Interviewer: What is the target here, and what does its sequence look like?
Target: MKKFKRIICVDFDGVIHSYTSGWQGIANIPDPLVPGALEWLRRYTFIYDRIKNDEGDLAVQIYSARSRKRKGRQAMRKWLKTHGLEDIYLRELKFPSKKPAAFLTIDDRAICFTGTFPTAREMLDFKPWYKRGDDNESSN

Designer: It is an FCP1 homology domain-containing protein from an unclassified Herbaspirillum, and the sequence may be just one domain of it. Everything I say about it, the structures and the rankings alike, is the output of a structure prediction model, and no experiment has checked any of it.

Interviewer: And the binder you begin from?
Starting binder: QLRVDLAGPINEMVIIKDDDGNTVYHIAVKIGDHTWERYVIVVDLKGNETVVDKSVRDDGDDDYVPDN

The two are predicted to dock like this:
Amino acid sequence: MKKFKRIICVDFDGVIHSYTSGWQGIANIPDPLVPGALEWLRRYTFIYDRIKNDEGDLAVQIYSARSRKRKGRQAMRKWLKTHGLEDIYLRELKFPSKKPAAFLTIDDRAICFTGTFPTAREMLDFKPWYKRGDDNESSN
Amino acid sequence: QLRVDLAGPINEMVIIKDDDGNTVYHIAVKIGDHTWERYVIVVDLKGNETVVDKSVRDDGDDDYVPDN
């Protein structure tokens, strides 16, 4: 009996791609992987862990600012391949051109909404995970 | 060493470990121009083999472009 698919919408820059150089154009992806990203993708592009955990079907899709153009989607695929993701997973992994109807989003620049809207100061003071520290000089 | 009946010769295989220390085989067998049969086979710490998934996938109708 087939369970309903839960889409996990995953950002690319600052999540899979370390993004230490910042934006270098829609197709230029110059930085290394975030540690653990390949293992995570391998696990959740195949059905085993979903079935074993009885959590239903999860379907990972990568949606990014790069996704608005085909060359950006192709660049992400090529980059993942050159950084070690096997074709068996690249064929399963979706790179939609429009934001999917996701069950959950993984993004380095997001607020988990708690029912209370943030102030302007809270929004302007936001720091992604890789800029959180006492002396974060990269917070331009 | 796997005893599982496959649709043909293995085209792709990746071996990973799960959280329990089992050896997990991700296998793809090409059965058509854009059609793959995929297998997930778990070998536990005692050596028992279980086919936990067997499915057919089609890669022909999305933005995927294989590297040349």
């Amino acid at each position: 009996m087939k369970k309903f698919k839960r889409i996990i919408c995953v950002d690319f820059d600052g999540v899979i791609h370390s993004y230490t150089s910042g934006w270098q154009g829609i197709a230029n992806i110059p930085d290394p992987l975030v540690p653990g990203a390949l293992e995570w993708l391998r696990r959740y592009t195949f059905i085993y862990d979903r079935i074993k955990n009885d959590e239903g079907d999860l379907a990972v899709q990568i949606y990014s600012a790069r996704s608005r153009k085909r060359k950006g989607r192709q660049a992400m695929r090529k980059w993942l391949k050159t950084h070690g993701l096997e074709d068996i997973y690249l064929r399963e992994l979706k790179f939609p051109s429009k934001k999917p109807a996701a069950f959950l989003t993984i993004d380095d620049r997001a607020i988990c909404f708690t029912g209370t809207f943030p102030t302007a100061r809270e929004m302007l003071d936001f720091k992604p995970w890789y800029k959180r520290g006492d002396d974060n000089e990269s917070s331009n | 060493q796997l005893r599982v009946d496959l649709a043909g010769p293995i085209n792709e295989m990746v071996i990973i470990k799960d959280d329990d220390g089992n050896t997990v085989y991700h296998i793809a067998v090409k059965i058509g121009d854009h059609t793959w049969e995929r297998y997930v086979i778990v070998v536990d710490l005692k050596g028992n083999e279980t086919v936990v998934d067997k499915s057919v996938r089609d890669d022909g109708d999305d933005d995927y472009v294989p590297d040349n």

Designer: That is a minibinder of 68 residues. It is the first template, meaning the design each candidate is compared with. A candidate that ranks higher becomes the new template.

Interviewer: Where on the target does it sit?

Designer: On a patch built from the target's helix residues R42 to Y44, R70 to R77 and D87 to E92, plus the loop residues F46 to Y48. The patch mixes greasy and aromatic surface (F46, Y48, I88, Y89) with charge of both signs: R43 and R91 are positive, D87 and E92 negative. The binder covers it mostly with strands. Its V14, H26, A28 and V40 lie against the greasy part, while its E12, D19, R38 and R57 form salt bridges, which are pairings of opposite charges.

Interviewer: Start with R38F, on the binder's third strand. How does that candidate bind compared with the template?

Designer: It is predicted to bind more weakly, so the template stays. In the template, R38 lies against the target's F46 and E92 and forms a salt bridge with E92. With F38 the model settles on no reliable placement, so there are no new contacts to read. A likely reason is that phenylalanine has no charge to pair with E92.

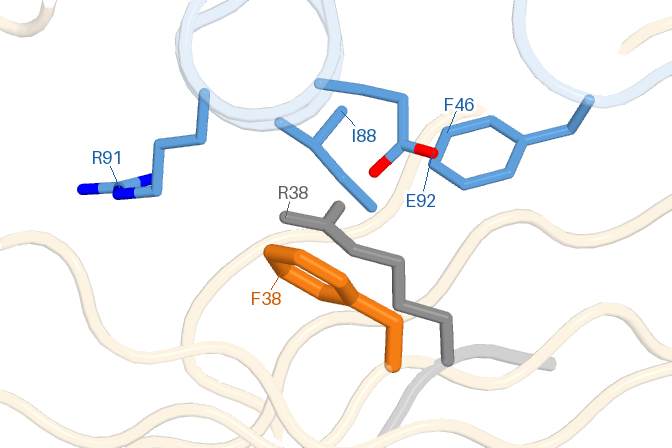
Close-up of R38F, with the old side chain in gray, the new one in orange and the target's F46, I88, R91 and E92 in blue. Only one of the repeated predictions is pictured each time, with dashes for its possible hydrogen bonds; a bond that most other predictions lack is treated as absent in the text.

Interviewer: Next is D67S, in the loop near the binder's C-terminus. Is it a poorer binder than the template?

Designer: No, the two are predicted to be equivalent, and the template is kept. D67 forms a salt bridge with the target's K81, and S67 replaces it with a hydrogen bond to the same lysine. Nearby, the binder's Y64 loses its contact with R77. My inference is that the charge pairing with K81 adds little here.

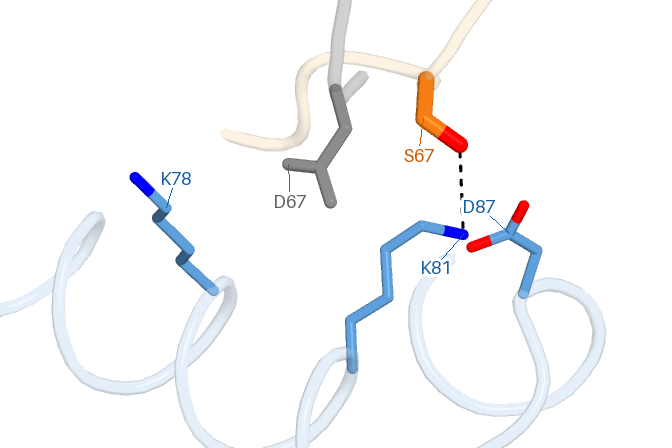
Close-up of D67S with the target's K78, K81 and D87.

Interviewer: Two mutations on the first strand now, V14I with D18F. Where does the candidate land relative to the template?

Designer: Below it, by prediction, so the template is unchanged. V14 rests on the target's E86 and Y89, and D18 hydrogen-bonds to Y48. The candidate gets no trustworthy pose, so neither new side chain can be assigned a contact. Both replacements are bulkier, and D18F also gives up a polar group, which may be the trouble. The pair was tried only together, so neither can be blamed alone.

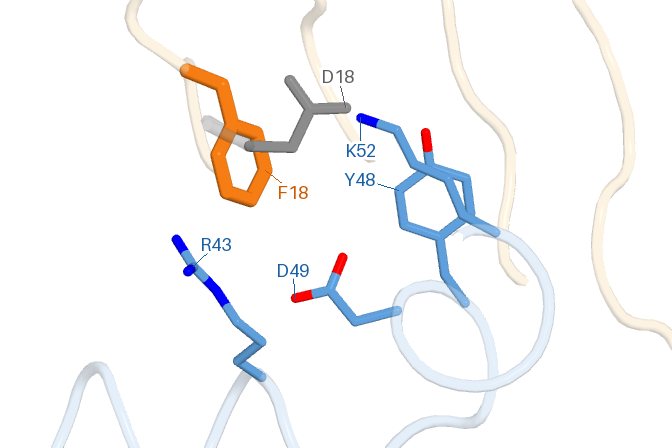
Close-up of D18F, laid onto the template's pose, with the target's R43, Y48, D49 and K52.

Interviewer: Then D5E in a loop, together with S55A on the fourth strand. How does this one bind?

Designer: More tightly than the template, according to the model, so it becomes the new template. The contacts don't explain why: neither position steadily touches the target, before or after. Elsewhere, the binder's D63 loses its salt bridges with R70 and R73, and R57 now has the like-charged K94 nearby instead of K5. The gain belongs to the pair, since nothing separates the two mutations.

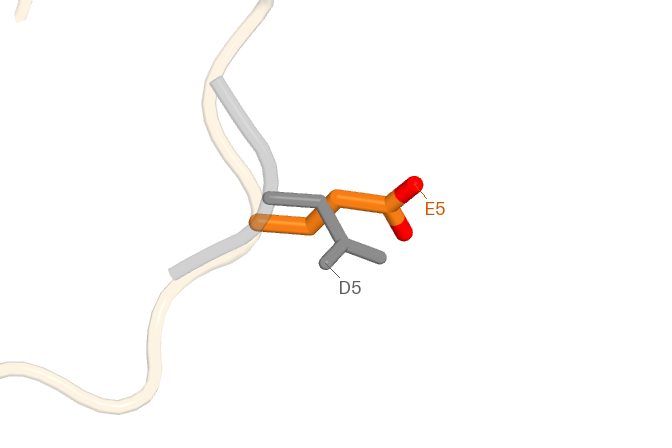
Close-up of D5E, where no target residue is close enough to be drawn.

Interviewer: With that template, consider E12P on the first strand. Is it a poorer binder?

Designer: Yes, far poorer by prediction, and the template stays. E12 forms a salt bridge with the target's R91, although it also sits near the like-charged D87. For P12 the model finds no dependable pose. Proline is uncharged and cannot replace the pairing with R91, which is a plausible reason for the drop.

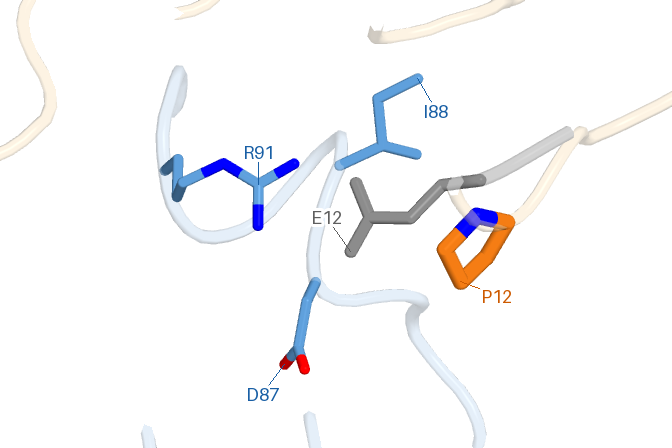
Close-up of E12P, laid onto the template's pose, with the target's D87, I88 and R91.

Interviewer: V40F on the third strand comes with R57Y on the fourth. Where does that candidate land?

Designer: Below the template in the predicted ranking, so it is not carried forward. V40 lies on the target's F46, whereas F40 touches I47 instead. R57 has a salt bridge with E92. Y57 gives that up, hydrogen-bonds to R91 and rests on R91 and E92. The whole binder also shifts. The larger ring at position 40 may be hard to fit, but the pair leaves open which mutation costs more.

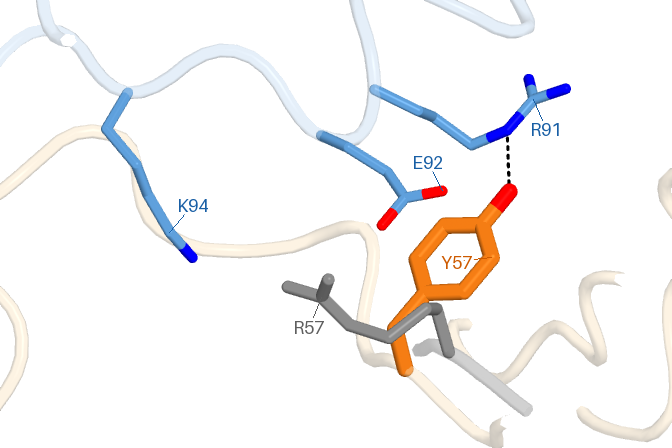
Close-up of R57Y with the target's R91, E92 and K94.

Interviewer: Now R57I alone. How does it bind relative to the template?

Designer: Far more tightly, the model predicts, and it becomes the new template. R57 pairs with the target's E92 but has K94, another positive charge, close by. I57 drops the salt bridge and lies against R91 and E92. Relief from that like charge may outweigh the lost pairing. R57Y removes the charge too, but it came with V40F, so it doesn't test the idea cleanly. Elsewhere, the binder's R38 now reaches I88, and the backbone of K17 hydrogen-bonds to R43.

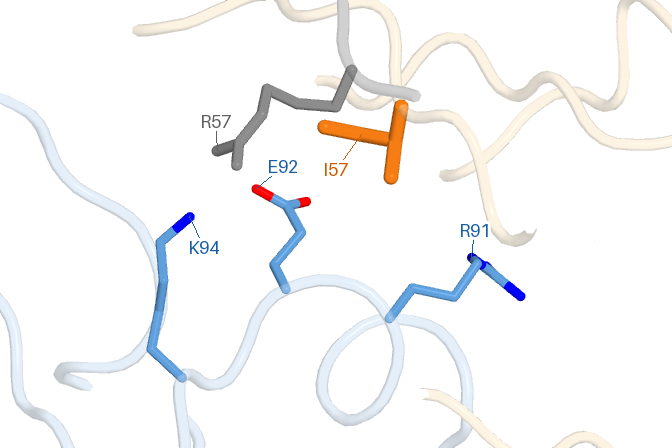
Close-up of R57I with the target's R91, E92 and K94.

Interviewer: Back to position 12, with E12K plus A28G on the second strand. Is this candidate a poorer binder?

Designer: Yes, much poorer by prediction, and the template holds. E12 is the partner of the target's R91, and A28 sits against I88. No reliable pose comes out for the candidate. K12 would place a positive charge where R91 is already positive, a likely source of repulsion. A28G also trims the contact surface, and its share of the loss is unknown.

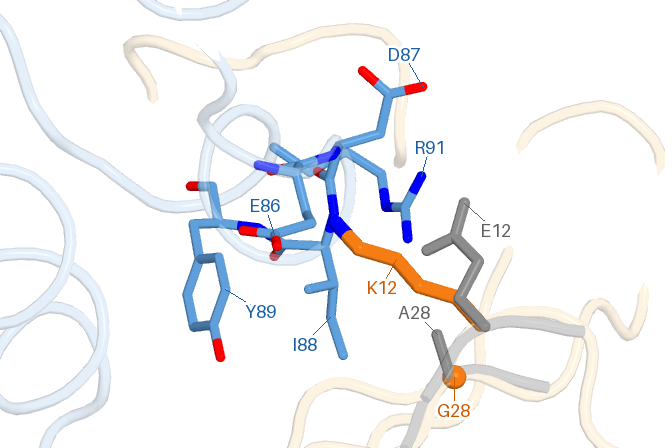
Close-up of E12K and A28G, laid onto the template's pose, with the target's E86, D87, I88, Y89 and R91.

Interviewer: H26W puts a large aromatic on the second strand. Where does it land?

Designer: Far below the template in the predictions, so it is dropped. H26 rests on the target's F46 and Y89 and hydrogen-bonds to Y89. W26 instead touches I88, R91 and E92, with a hydrogen bond to E92. The binder shifts, and its V14 leaves E86 and Y89 for I88. Tryptophan is probably too big for the spot histidine fills.

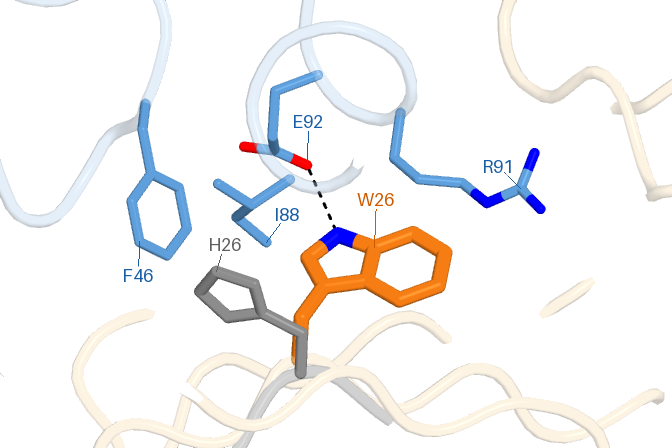
Close-up of H26W, with the old binder laid onto the new pose, and the target's F46, I88, R91 and E92.

Interviewer: E12Y and K17V, both on the first strand, go in together. How does the candidate bind?

Designer: Much more weakly than the template, as modelled, so nothing changes. Y12 loses the negative charge that pairs with the target's R91, which may matter most. K17 meets R43 through its backbone, so its side chain isn't what makes that bond. With no confident placement for the candidate, the effect of K17V can't be separated out.

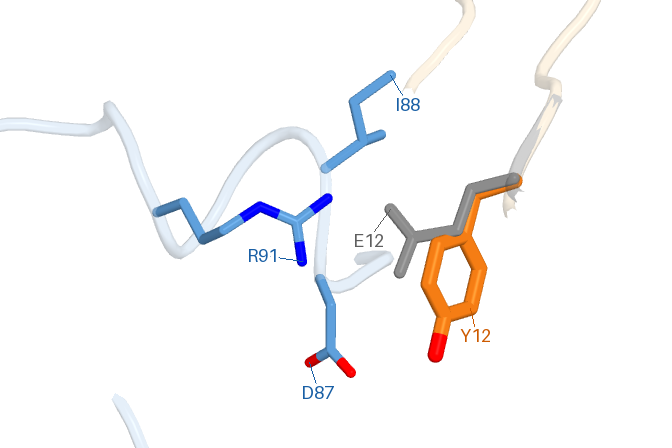
Close-up of E12Y, laid onto the template's pose, with the target's D87, I88 and R91.

Interviewer: T35I is on the third strand. Is it a poorer binder than the template?

Designer: No, it is predicted to be equivalent, and the template is kept. Neither T35 nor I35 has a steady contact with the target, which fits the flat result. The binder's pose does shift, for no reason the contacts reveal.

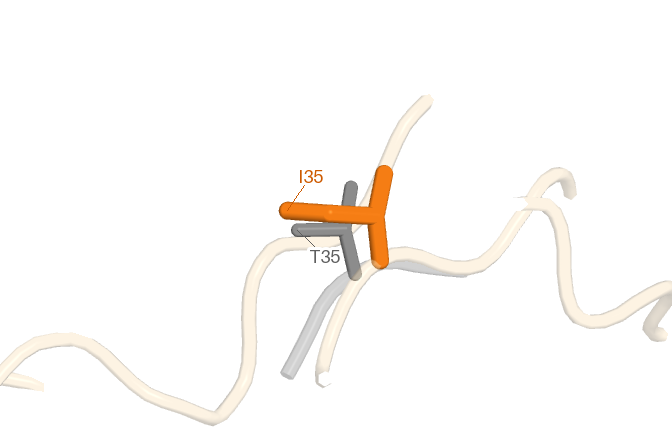
Close-up of T35I, where no target residue is close enough to be drawn.

Interviewer: Y64W swaps one aromatic for a larger one in the C-terminal loop. Where does it land?

Designer: Below the template, by prediction, so Y64 stays. The tyrosine lies on the target's L90 and R91, while W64 keeps only L90. The binder's I16 also loses R42, though D20 gains a salt bridge with K52. The bulkier ring seems to fit less well beside R91.

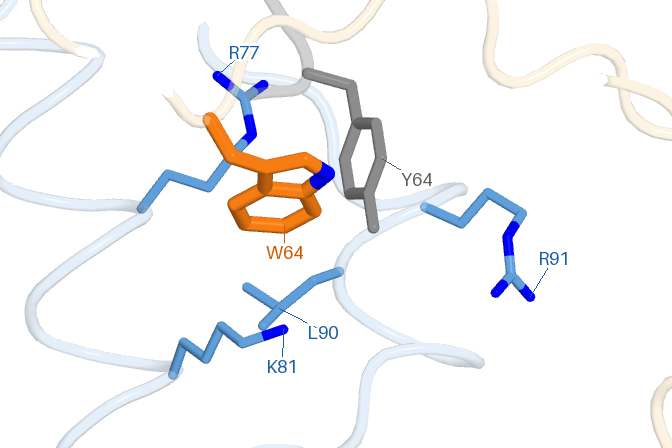
Close-up of Y64W, with the old binder laid onto the new pose, and the target's R77, K81, L90 and R91.

Interviewer: H26M and V40N change the second and third strands at once. How does this candidate bind?

Designer: Far more weakly than the template, the model predicts, and it is set aside. M26 still touches the target's F46 and Y89 and adds I88 and E92, but it loses the hydrogen bond to Y89. V40 rests on F46 and Y48, whereas N40 touches I47. The binder shifts as well. A polar asparagine may suit this greasy area poorly, though the two mutations can't be told apart.

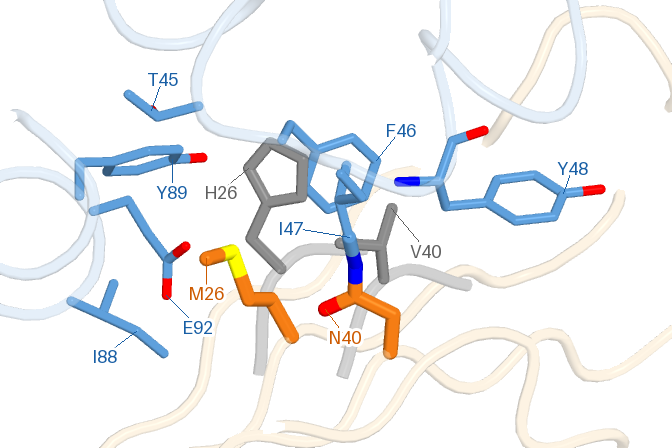
Close-up of H26M and V40N with the target's T45, F46, I47, Y48, I88, Y89 and E92.

Interviewer: A28L enlarges a small side chain on the second strand. Is it a poorer binder?

Designer: Yes, far poorer in the predictions, so A28 remains. Yet the contact list grows: L28 keeps the target's I88 and adds R91, the side chain of E12 hydrogen-bonds to the backbone of I88, and D59 and D63 form salt bridges with R91 and R70. The contacts therefore don't explain the loss. Crowding from the larger side chain is one possibility.

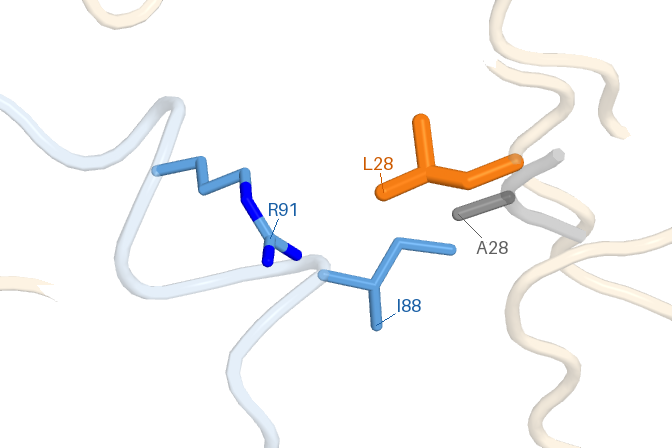
Close-up of A28L with the target's I88 and R91.

Interviewer: E12W, on its own. Where does it land?

Designer: Far below the template, by prediction, and E12 is retained. The tryptophan candidate has no pose worth reading. As with the other replacements here, W12 lacks the negative charge that pairs with the target's R91, and that remains the simplest inference.

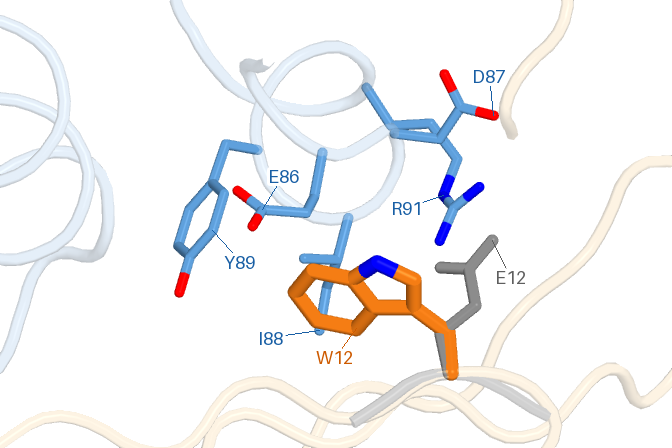
Close-up of E12W, laid onto the template's pose, with the target's E86, D87, I88, Y89 and R91.

Interviewer: The same E12W, now with I16S further along the strand. How does it bind?

Designer: Much more weakly than the template, again as predicted, so the template stands. I16 lies against the target's R42 and R43, and serine offers less surface to do so. But E12W alone already ranks far down and this pose is unreliable too, so the candidate says little about I16S itself.

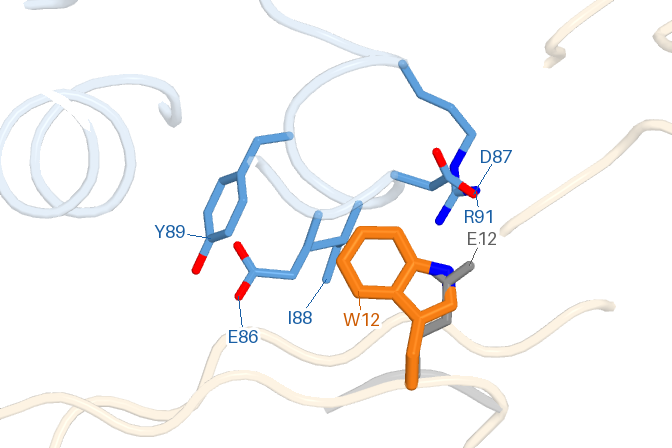
Close-up of E12W from this double mutant, laid onto the template's pose, with the target's E86, D87, I88, Y89 and R91.

Interviewer: D53N removes a charge from the fourth strand. Is it a poorer binder?

Designer: No, an equivalent one by prediction, and the template is unchanged. D53 has only marginal contact with the target's I47 and Y48, and N53 rests on Y48. The backbone hydrogen bond from K17 to R43 disappears. The charge at 53 probably counts for little, as it has no partner in the template.

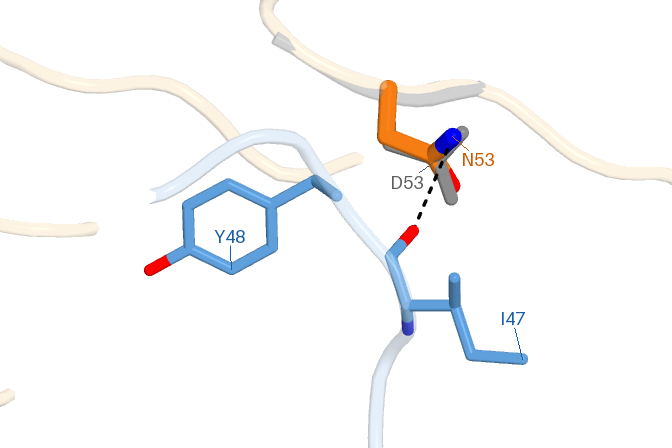
Close-up of D53N with the target's I47 and Y48.

Interviewer: And H26K on the second strand with V52H on the fourth?

Designer: The pair is predicted to bind far more weakly than the template, so it is not adopted. K26 keeps the target's F46 and Y89 and adds a hydrogen bond to the backbone of R42. H52 stays on Y48 and bonds to its backbone. Meanwhile I16 loses R42 and R43, and K17 loses R43. Extra positive charge near those arginines may hurt, but the pair hides which mutation does the damage.

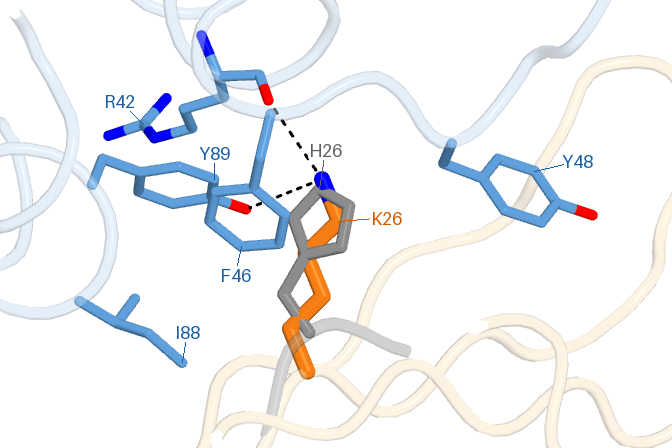
Close-up of H26K with the target's R42, F46, Y48, I88 and Y89.

Interviewer: Which design stands at the end?

Designer: The template carrying D5E, S55A and R57I, which is predicted to bind far better than the starting binder.
Final design: QLRVELAGPINEMVIIKDDDGNTVYHIAVKIGDHTWERYVIVVDLKGNETVVDKAVIDDGDDDYVPDN

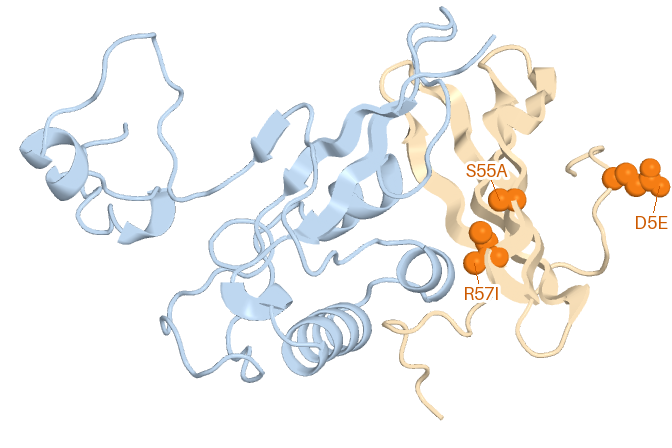
The whole final complex, with the target in pale blue, the binder in pale orange and the side chains that differ from the start as orange spheres.

Interviewer: So what does this target want from a binder?

Designer: The predictions favor a negative side chain at position 12, facing the target's R91. Proline and tryptophan each fail there alone, and lysine and tyrosine fail in pairs. At 26 they favor histidine, against F46 and Y89: tryptophan alone does far worse, and methionine and lysine do so in pairs. At 28, beside I88, small alanine is preferred to leucine, while glycine was tested only alongside E12K.

Position 38 wants arginine, to pair with E92, rather than phenylalanine. Position 57 prefers greasy isoleucine to arginine, with tyrosine unresolved. Position 64 prefers tyrosine to tryptophan, over L90 and R91. Valine at 40 looks worth keeping near F46 and Y48, though its replacements were only tried in pairs, and the same caution covers V14, D18, I16, K17 and V52.

There is freedom at 35, 53 and 67, where the mutations tried leave predicted binding about level. D5E with S55A helps as a pair, for reasons the contacts don't show. What to avoid is losing the acid that faces R91, forcing bulk in at 26 or 28, and judging a candidate by its number of contacts, since A28L gains several and is still predicted to bind far worse.